Designing a minibinder against a HEPN domain-containing protein

One lysine on a helix of the target stood out at this site, approached by backbone, aromatic rings and a like charge from the binder. The target was a HEPN domain-containing protein from the PVC group of bacteria, possibly a single domain of it, and the binder had 70 residues. All structures and effects on binding were predicted by evaluating computer-built interfaces, and none was measured.

Target sequence: MPPLPEDSSGRDSDMRKFAKVEWKRAWLSLESARQLSKSDPNSAASRAYYAVFHGLTAYFALQGKSFTKHTAIRSALHRDLVNTWILSSECGQTFDFLMDLRETGDYGGITQVTEDNANLAIEKANLFLDSIKAASKGLAAMKFTKK

Starting binder: DDDDDEFDDEDFDLAIAFLQDRGALNPDWTEEQFRRWAREQARRQGGFSPRRRARVYRFLRRLWRLLRAQ

Here is the predicted structure of the unmutated complex.
Amino acid sequence: MPPLPEDSSGRDSDMRKFAKVEWKRAWLSLESARQLSKSDPNSAASRAYYAVFHGLTAYFALQGKSFTKHTAIRSALHRDLVNTWILSSECGQTFDFLMDLRETGDYGGITQVTEDNANLAIEKANLFLDSIKAASKGLAAMKFTKK
Amino acid sequence: DDDDDEFDDEDFDLAIAFLQDRGALNPDWTEEQFRRWAREQARRQGGFSPRRRARVYRFLRRLWRLLRAQ
């Protein structure tokens, strides 16, 4: 099927839906990390990373941008948000730290994520999401029904 | 007439359930792989109405196509 002419109204609506989905996934991932920090710190670190990945995905989706590769969104974070002073350099460091920690938990062999490192990852991911929320009126306005 | 394409909270919950905790939409999927994945998710979410599942399916297909066009 050949692509239809661009319909920016429909695409904008879908990107707003995507942003809301990803924003909720970010906070759900963070909660999952908290539930895992003692029993499975490797998985907790992975969930903390995905919390910030989904949060950043939501931020860019409201700008009509999407990413499928972890390195691409990392580059966009540093280029578009950190280097422009929309977010602090600590936010960039947090994202890089969480990527590295997830890799350690996935591929570290005898080096495992400790409970203390998982708890630090969770704290940093929460602060990252708070910073994204503060930088985006659209995300700050999103409402979710509590479960 | 207004086209009720807006998601309510349960539509968002279902979309999240389809996607799970991993980036489930793979832009390298073929159309058959996407449909197979979506059918499996819809089967697992049989507690939601068929209309809601169809609405979420259509949204996820549009999103998947946007991601693969990059």
């Amino acid at each position: 099927m050949p692509p239809l002419p661009e319909d920016s109204s429909g695409r904008d609506s879908d990107m707003r839906k995507f942003a809301k989905v990803e924003w909720k996934r970010a906070w759900l991932s963070l909660e999952s990390a908290r539930q895992l920090s003692k029993s499975d710190p490797n998985s907790a670190a992975s969930r903390a990373y995905y919390a910030v990945f989904h949060g950043l995905t939501a931020y860019f989706a409201l700008q009509g941008k999407s990413f499928t590769k972890h390195t691409a969104i990392r580059s966009a974070l540093h280029r578009d948000l950190v280097n422009t002073w929309i977010l602090s350099s600590e936010c960039g460091q947090t994202f890089d730290f969480l990527m590295d920690l997830r890799e350690t938990g996935d591929y570290g062999g005898i080096t495992q994520v400790t409970e203390d490192n998982a708890n630090l990852a969770i704290e940093k991911a929460n602060l990252f999401l708070d910073s994204i929320k503060a930088a985006s009126k659209g995300l700050a306005a999103m409402k979710f029904t509590k479960k | 007439d207004d086209d009720d394409d807006e998601f309510d909270d349960e539509d968002f919950d279902l979309a999240i359930a389809f996607l799970q905790d991993r980036g489930a939409l793979n832009p390298d999927w073929t159309e058959e792989q996407f449909r197979r994945w979506a059918r499996e998710q819809a089967r697992r979410q049989g507690g939601f109405s068929p209309r809601r599942r169809a609405r979420v399916y259509r949204f996820l297909r549009r999103l998947w196509r946007l991601l693969r066009a990059q």

The lysine, target Lys17, shared a largely basic helical face with Lys20, Val21, Lys24 and Arg25. The binder's first helix lay along this face, while its third met target Arg11, Asp14 and Phe18. Each variant was made from, and compared with, the best design so far, called the incumbent. All substitutions were in the binder.

The first variant combined Glu6Tyr, Phe12Asp and Asp21Gln. Phe12, in the first helix, had rested on target Lys17, Lys20 and Val21; of the loop residues, Glu6 had grazed Lys17 and Asp21 had no steady partner. It ranked far worse, with no reliable binding pose. Aspartate probably covered valine and the lysines' hydrocarbon stems poorly, though the other substitutions could have contributed.

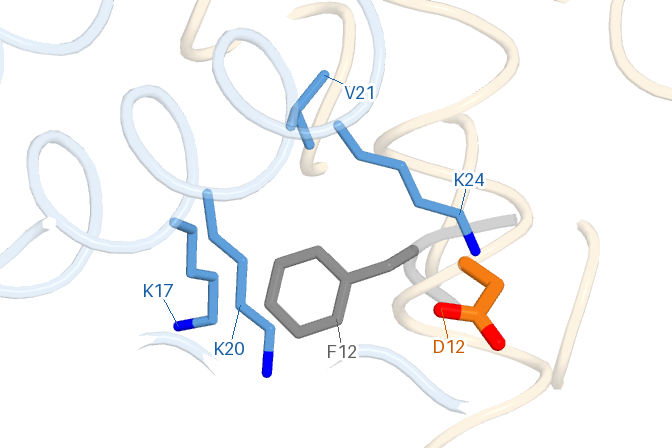
Phe12Asp overlaid on the incumbent's pose, with the old side chain gray, the new one orange, and target Lys17, Lys20, Val21 and Lys24 blue. Each close-up shows one of several predicted models, with close polar atoms joined by dashes; the text goes by what most predictions agree on, which may be fewer bonds.

Phe12Ile alone exchanged that same ring for a branched hydrocarbon. This too ranked far worse, and its placement was uncertain. Being nonpolar was apparently not enough in this background.

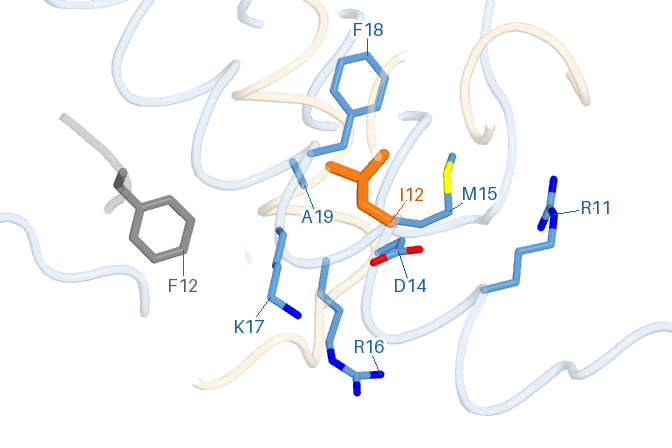
Phe12Ile overlaid on the incumbent's pose, with target Asp14, Lys17 and Phe18.

Gly23Pro altered the loop after the first helix, where glycine had only brushed target Arg25. The variant ranked better and became the incumbent. Proline lay against target Tyr50, a favorable pairing of rings, and may also have steadied the loop by restricting its backbone.

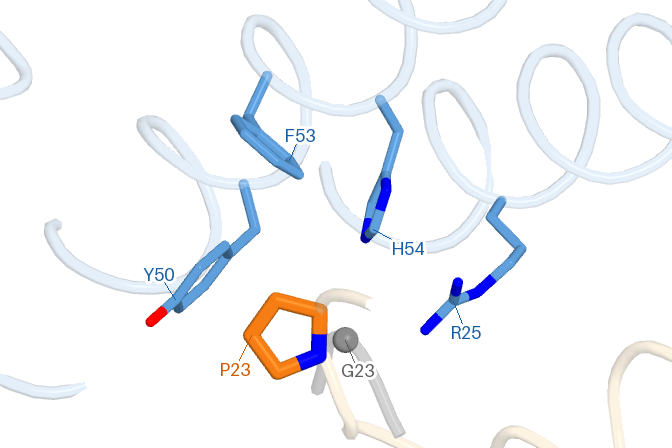
Gly23Pro with target Arg25, Tyr50, Phe53 and His54.

Phe59Tyr, Arg62Phe and Leu63Phe changed the third helix. Phe59 had contacted target Asp14, Lys17 and Phe18, Arg62 had formed a salt bridge with Asp14 while lying near Lys17, and Leu63 had touched Phe18. The result ranked far worse. No dependable pose emerged, perhaps because of aromatic crowding or the lost charge pair.

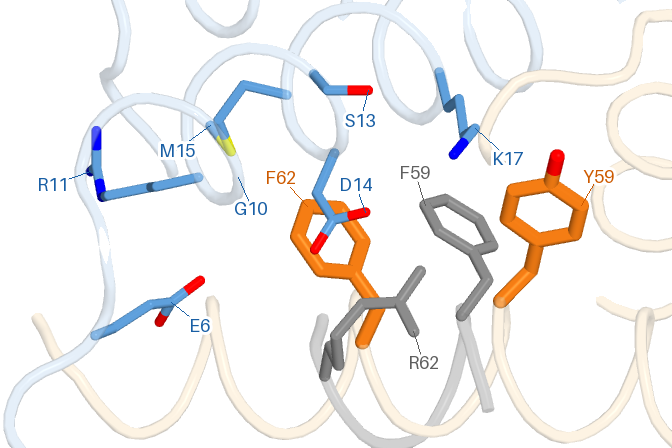
Arg62Phe and Phe59Tyr overlaid on the incumbent's pose, with target Arg11, Asp14 and Lys17.

Next came Phe12Glu, Leu19Val and Gln20His. Phe12 had covered the patch around target Val21, Leu19 had leaned on Arg25, and the backbone of Gln20 had hydrogen-bonded to that arginine. This combination ranked far worse and could not be placed with confidence. Reduced nonpolar cover at both ends of the first helix was a plausible cause.

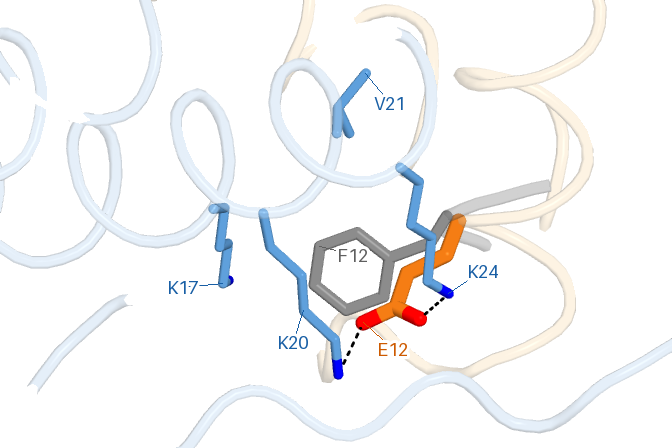
Phe12Glu with target Lys17, Lys20, Val21 and Lys24.

Gln20Asp changed the loop residue whose backbone bonded to target Arg25. It ranked about the same, so the incumbent stayed. The hydrogen bond survived, as might be expected of an interaction that did not use the side chain.

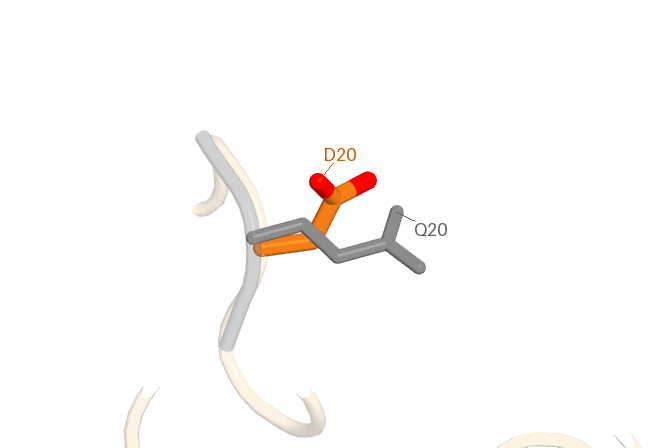
Gln20Asp, with no target residue close enough to draw.

Asp9Glu lengthened an acid in the first helix that had touched and hydrogen-bonded to target Thr145. The ranking was essentially unchanged, and the substitution was not kept. Glutamate made salt bridges with target Lys20 and Lys24 instead, seemingly trading one polar arrangement for another of similar worth.

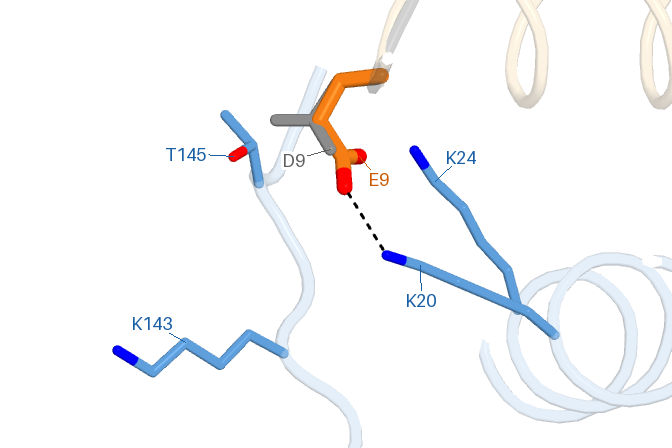
Asp9Glu with target Lys20, Lys24, Lys143 and Thr145.

Phe12Glu was then joined by Pro23Gly and Arg39Glu. Phe12 had sat on target Lys17, Lys20 and Val21, Pro23 on Tyr50, and Arg39, in the second helix, had no regular contact. The variant ranked far worse. Glu12 still touched Lys20 and Val21 and made a salt bridge with Lys20, but it no longer reached Lys17, and the backbone bond from binder Asp5 to Lys17 disappeared. Neither Gly23 nor Glu39 engaged the target steadily. The new charge pair apparently could not offset these losses.

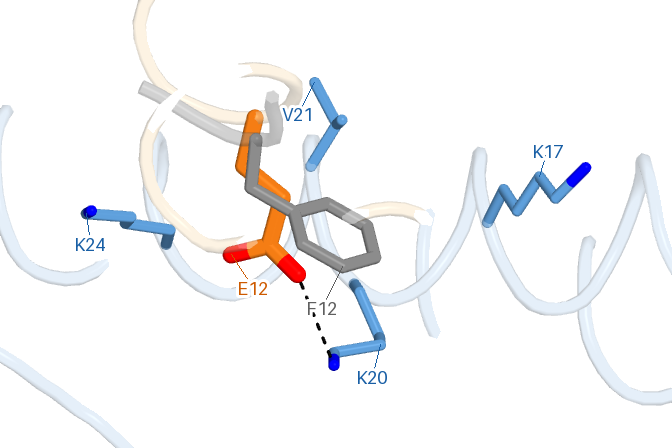
Phe12Glu with target Lys17, Lys20, Val21 and Lys24.

Asp13His, Ile16Phe and Arg62His replaced, respectively, a salt bridge partner of target Lys24, a side chain nestled against Lys24 and Arg25, and the partner of Asp14. Together they ranked far worse, leaving the pose unresolved. Mostly neutral histidine would sustain neither salt bridge well, and phenylalanine may have been too bulky.

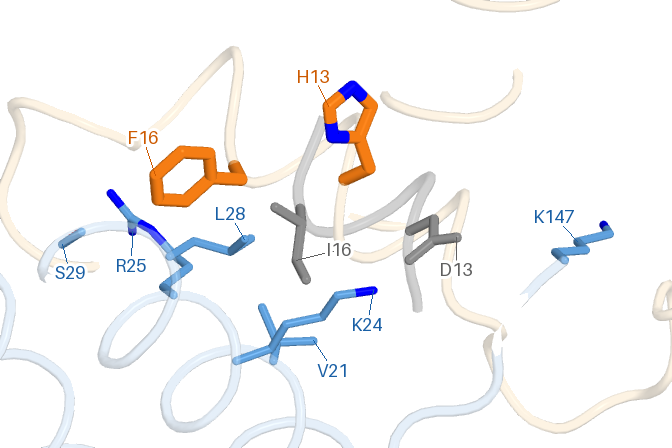
Ile16Phe and Asp13His with target Val21, Lys24, Arg25 and Leu28.

Phe7Leu replaced a ring in the amino-terminal loop that had lain against target Lys17. It ranked worse. Leucine still touched the lysine, but binder Phe59 lost contact with target Asp14 and Phe18, and binder Leu67 with target Thr68. The ring may therefore have helped seat the third helix, besides offering an aromatic face to a positive charge.

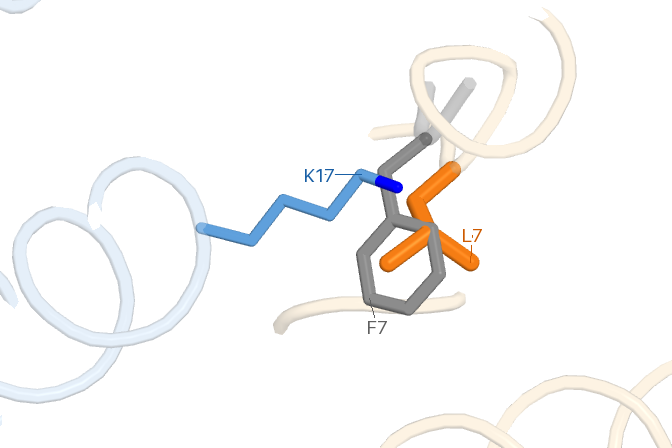
Phe7Leu with target Lys17.

Another variant carried Asp9Glu, Arg53Ile and Leu66Ile. Asp9 had bonded to target Thr145; in the third helix, Arg53 had no lasting partner and Leu66 had touched target Arg11. It ranked level with the incumbent and was set aside. Glu9 touched Thr145 without the hydrogen bond, Ile53 stayed unengaged, and Ile66 reached Met15 as well as Arg11. These shifts may have been minor or may have cancelled.

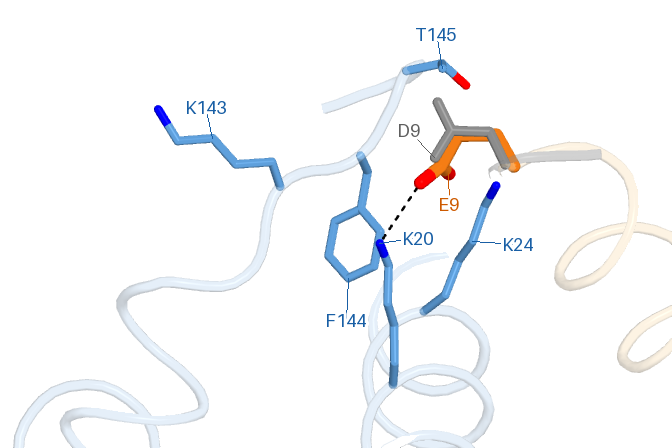
Asp9Glu with target Lys20, Lys24, Phe144 and Thr145.

Ile16Asp, Leu19Tyr and Phe59Arg altered nonpolar residues that had met target Lys24 and Arg25, Arg25 alone, and the patch around Phe18, respectively. Here the design ranked far worse and lacked a trustworthy pose. Charges probably suited these packing positions poorly, and arginine could have repelled target Lys17.

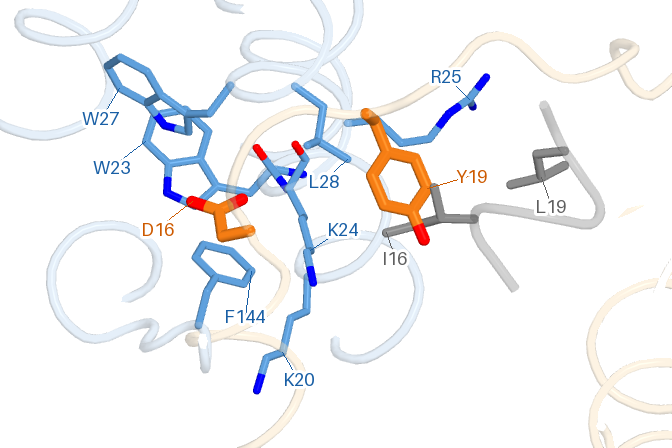
Ile16Asp and Leu19Tyr overlaid on the incumbent's pose, with target Lys24, Arg25 and Leu28.

Asp21Tyr changed a loop residue that, in this incumbent, only skimmed target Arg25. The variant ranked far worse. Tyrosine found no steady partner, the binder shifted, and its Leu19 and Gln20 both lost their hold on Arg25. Aspartate may have supported the loop's shape or attracted the nearby arginine, despite making so little direct contact.

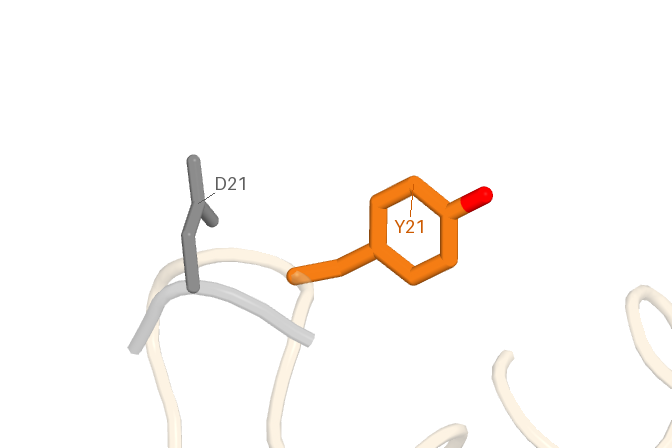
Asp21Tyr, with the earlier binder overlaid on the new pose and no target residue close enough to draw.

Phe7Leu, Leu19Ser and Pro23Glu replaced side chains resting on target Lys17, Arg25 and Tyr50, respectively. The set ranked far worse, with no clear docking position. Leu7 had already been unfavorable alone, and the polar replacements plausibly removed further packing.

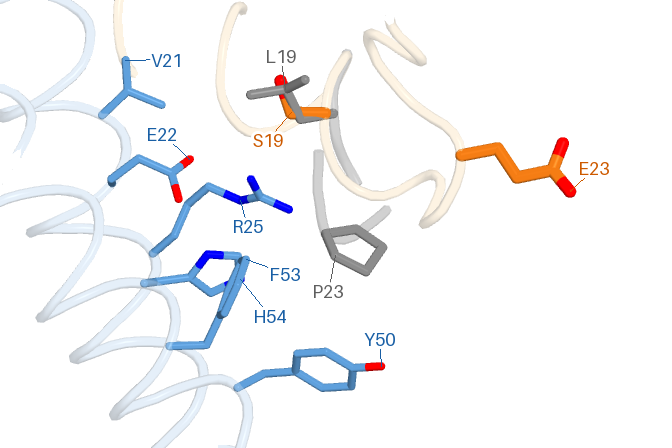
Pro23Glu and Leu19Ser overlaid on the incumbent's pose, with target Arg25, Tyr50 and Phe53.

Asp9Tyr, Ile16Asn and Phe59Pro affected the contacts with target Thr145, with Lys24 and Arg25, and with Asp14, Lys17 and Phe18. This variant also ranked far worse, and its pose was unreliable. Proline within the third helix could have broken its backbone hydrogen bonding, although that effect was not isolated.

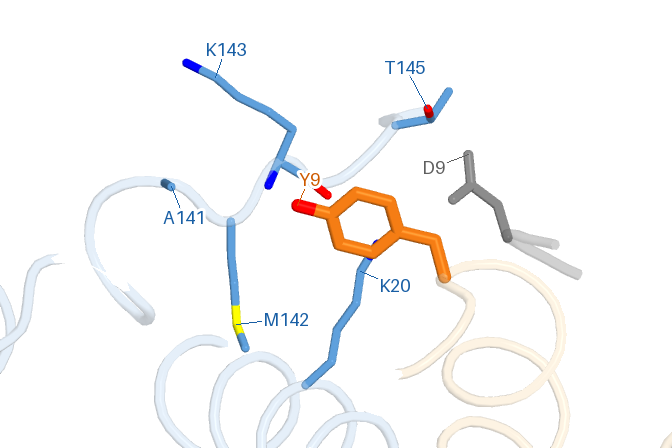
Asp9Tyr overlaid on the incumbent's pose, with target Lys20, Lys143 and Thr145.

Phe7Glu, Ile16Met and Phe59His changed both rings that touched target Lys17, along with the isoleucine on Lys24 and Arg25. The design ranked far worse and yielded no convincing complex. Polar side chains may have been poor replacements for the phenylalanines around the lysine.

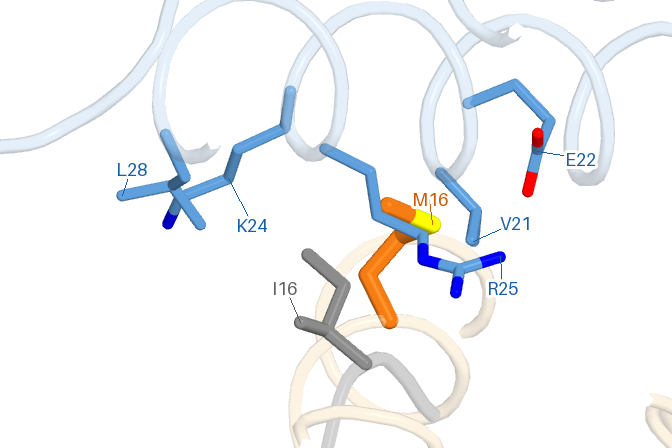
Ile16Met overlaid on the incumbent's pose, with target Val21, Lys24, Arg25 and Leu28.

Asp9Glu, Ile16Leu and Arg62Gln changed the partners of target Thr145, of Lys24 and Arg25, and of Asp14. They ranked far worse, again without an assured pose. Since Glu9 had been tolerated alone, suspicion fell on leucine's different branching or on the loss of Arg62's charge.

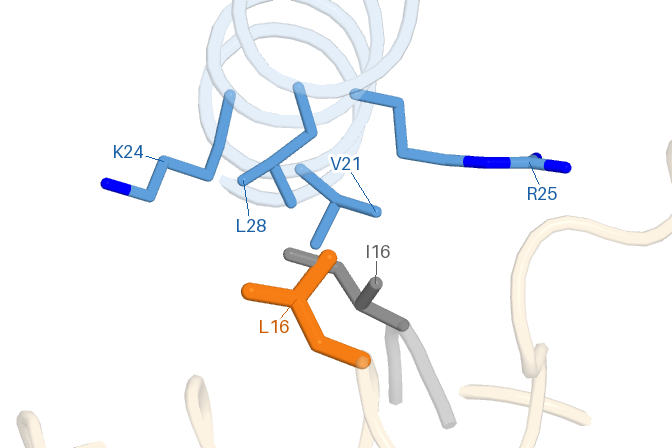
Ile16Leu with target Val21, Lys24, Arg25 and Leu28.

Asp5Glu, Phe12Ile and Leu66Ile were made together. The backbone of Asp5, in the amino-terminal loop, had bonded to target Lys17, Phe12 had covered Lys17, Lys20 and Val21, and Leu66 had met Arg11. The variant ranked better, and all three substitutions were carried forward. Glu5 and Ile66 preserved the old contacts, while Ile12 lay on Lys20, Val21 and Lys24. Binder Asp3 gained a backbone hydrogen bond to Lys17, and binder Ala15 now touched Val21. Isoleucine may have let the helix settle differently, but Phe12Ile had ranked far worse alone, before Pro23 was present. The contacts did not explain that reversal, and no single substitution could be credited.

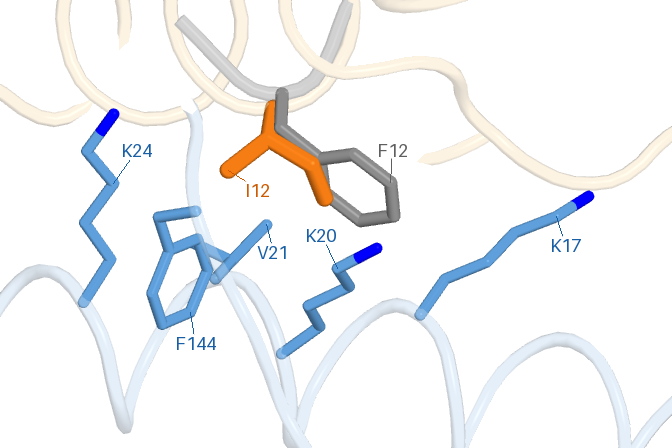
Phe12Ile with target Lys17, Lys20, Val21, Lys24 and Phe144.

That variant was the best overall. It carried Asp5Glu, Phe12Ile, Gly23Pro and Leu66Ile, ranked better than the start, and had a confidently predicted interface.

Final binder: DDDDEEFDDEDIDLAIAFLQDRPALNPDWTEEQFRRWAREQARRQGGFSPRRRARVYRFLRRLWRILRAQ

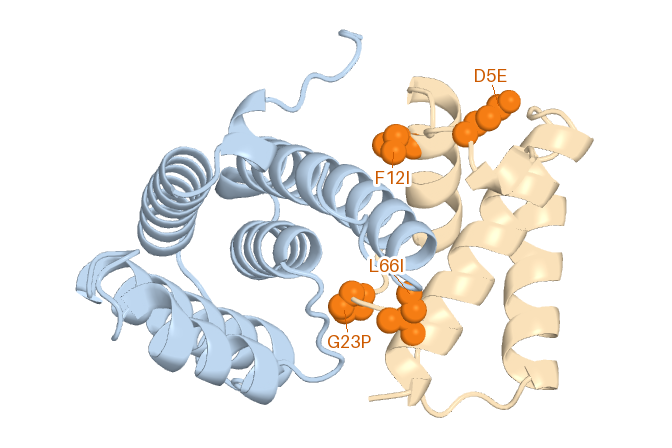
The final complex, with the target pale blue, the binder pale orange, and side chains that differ from the start as orange spheres.

For this target, the predictions favored nonpolar packing along a basic face, supported by selected polar contacts. Target Lys17 was best served by phenylalanine at binder position 7, with Phe59 and backbone hydrogen bonds alongside. Position 12 favored a hydrophobic side chain over Lys20 and Val21, with isoleucine suitable only in context. Ile16 and Leu19 covered the stretch around Arg25, and proline at position 23 supplied a ring for Tyr50. The best design also kept binder Asp13 opposite target Lys24, Arg62 opposite Asp14 and Leu63 on Phe18, although these, like positions 16, 19 and 59, were changed only in combinations.

The predictions allowed either acid at position 9, glutamine or aspartate at 20, and leucine or isoleucine at 66. They disfavored leucine at 7, tyrosine at 21, and every variant that put an acid in place of a nonpolar contact at 7, 12, 16 or 23, despite the target's many nearby positive charges.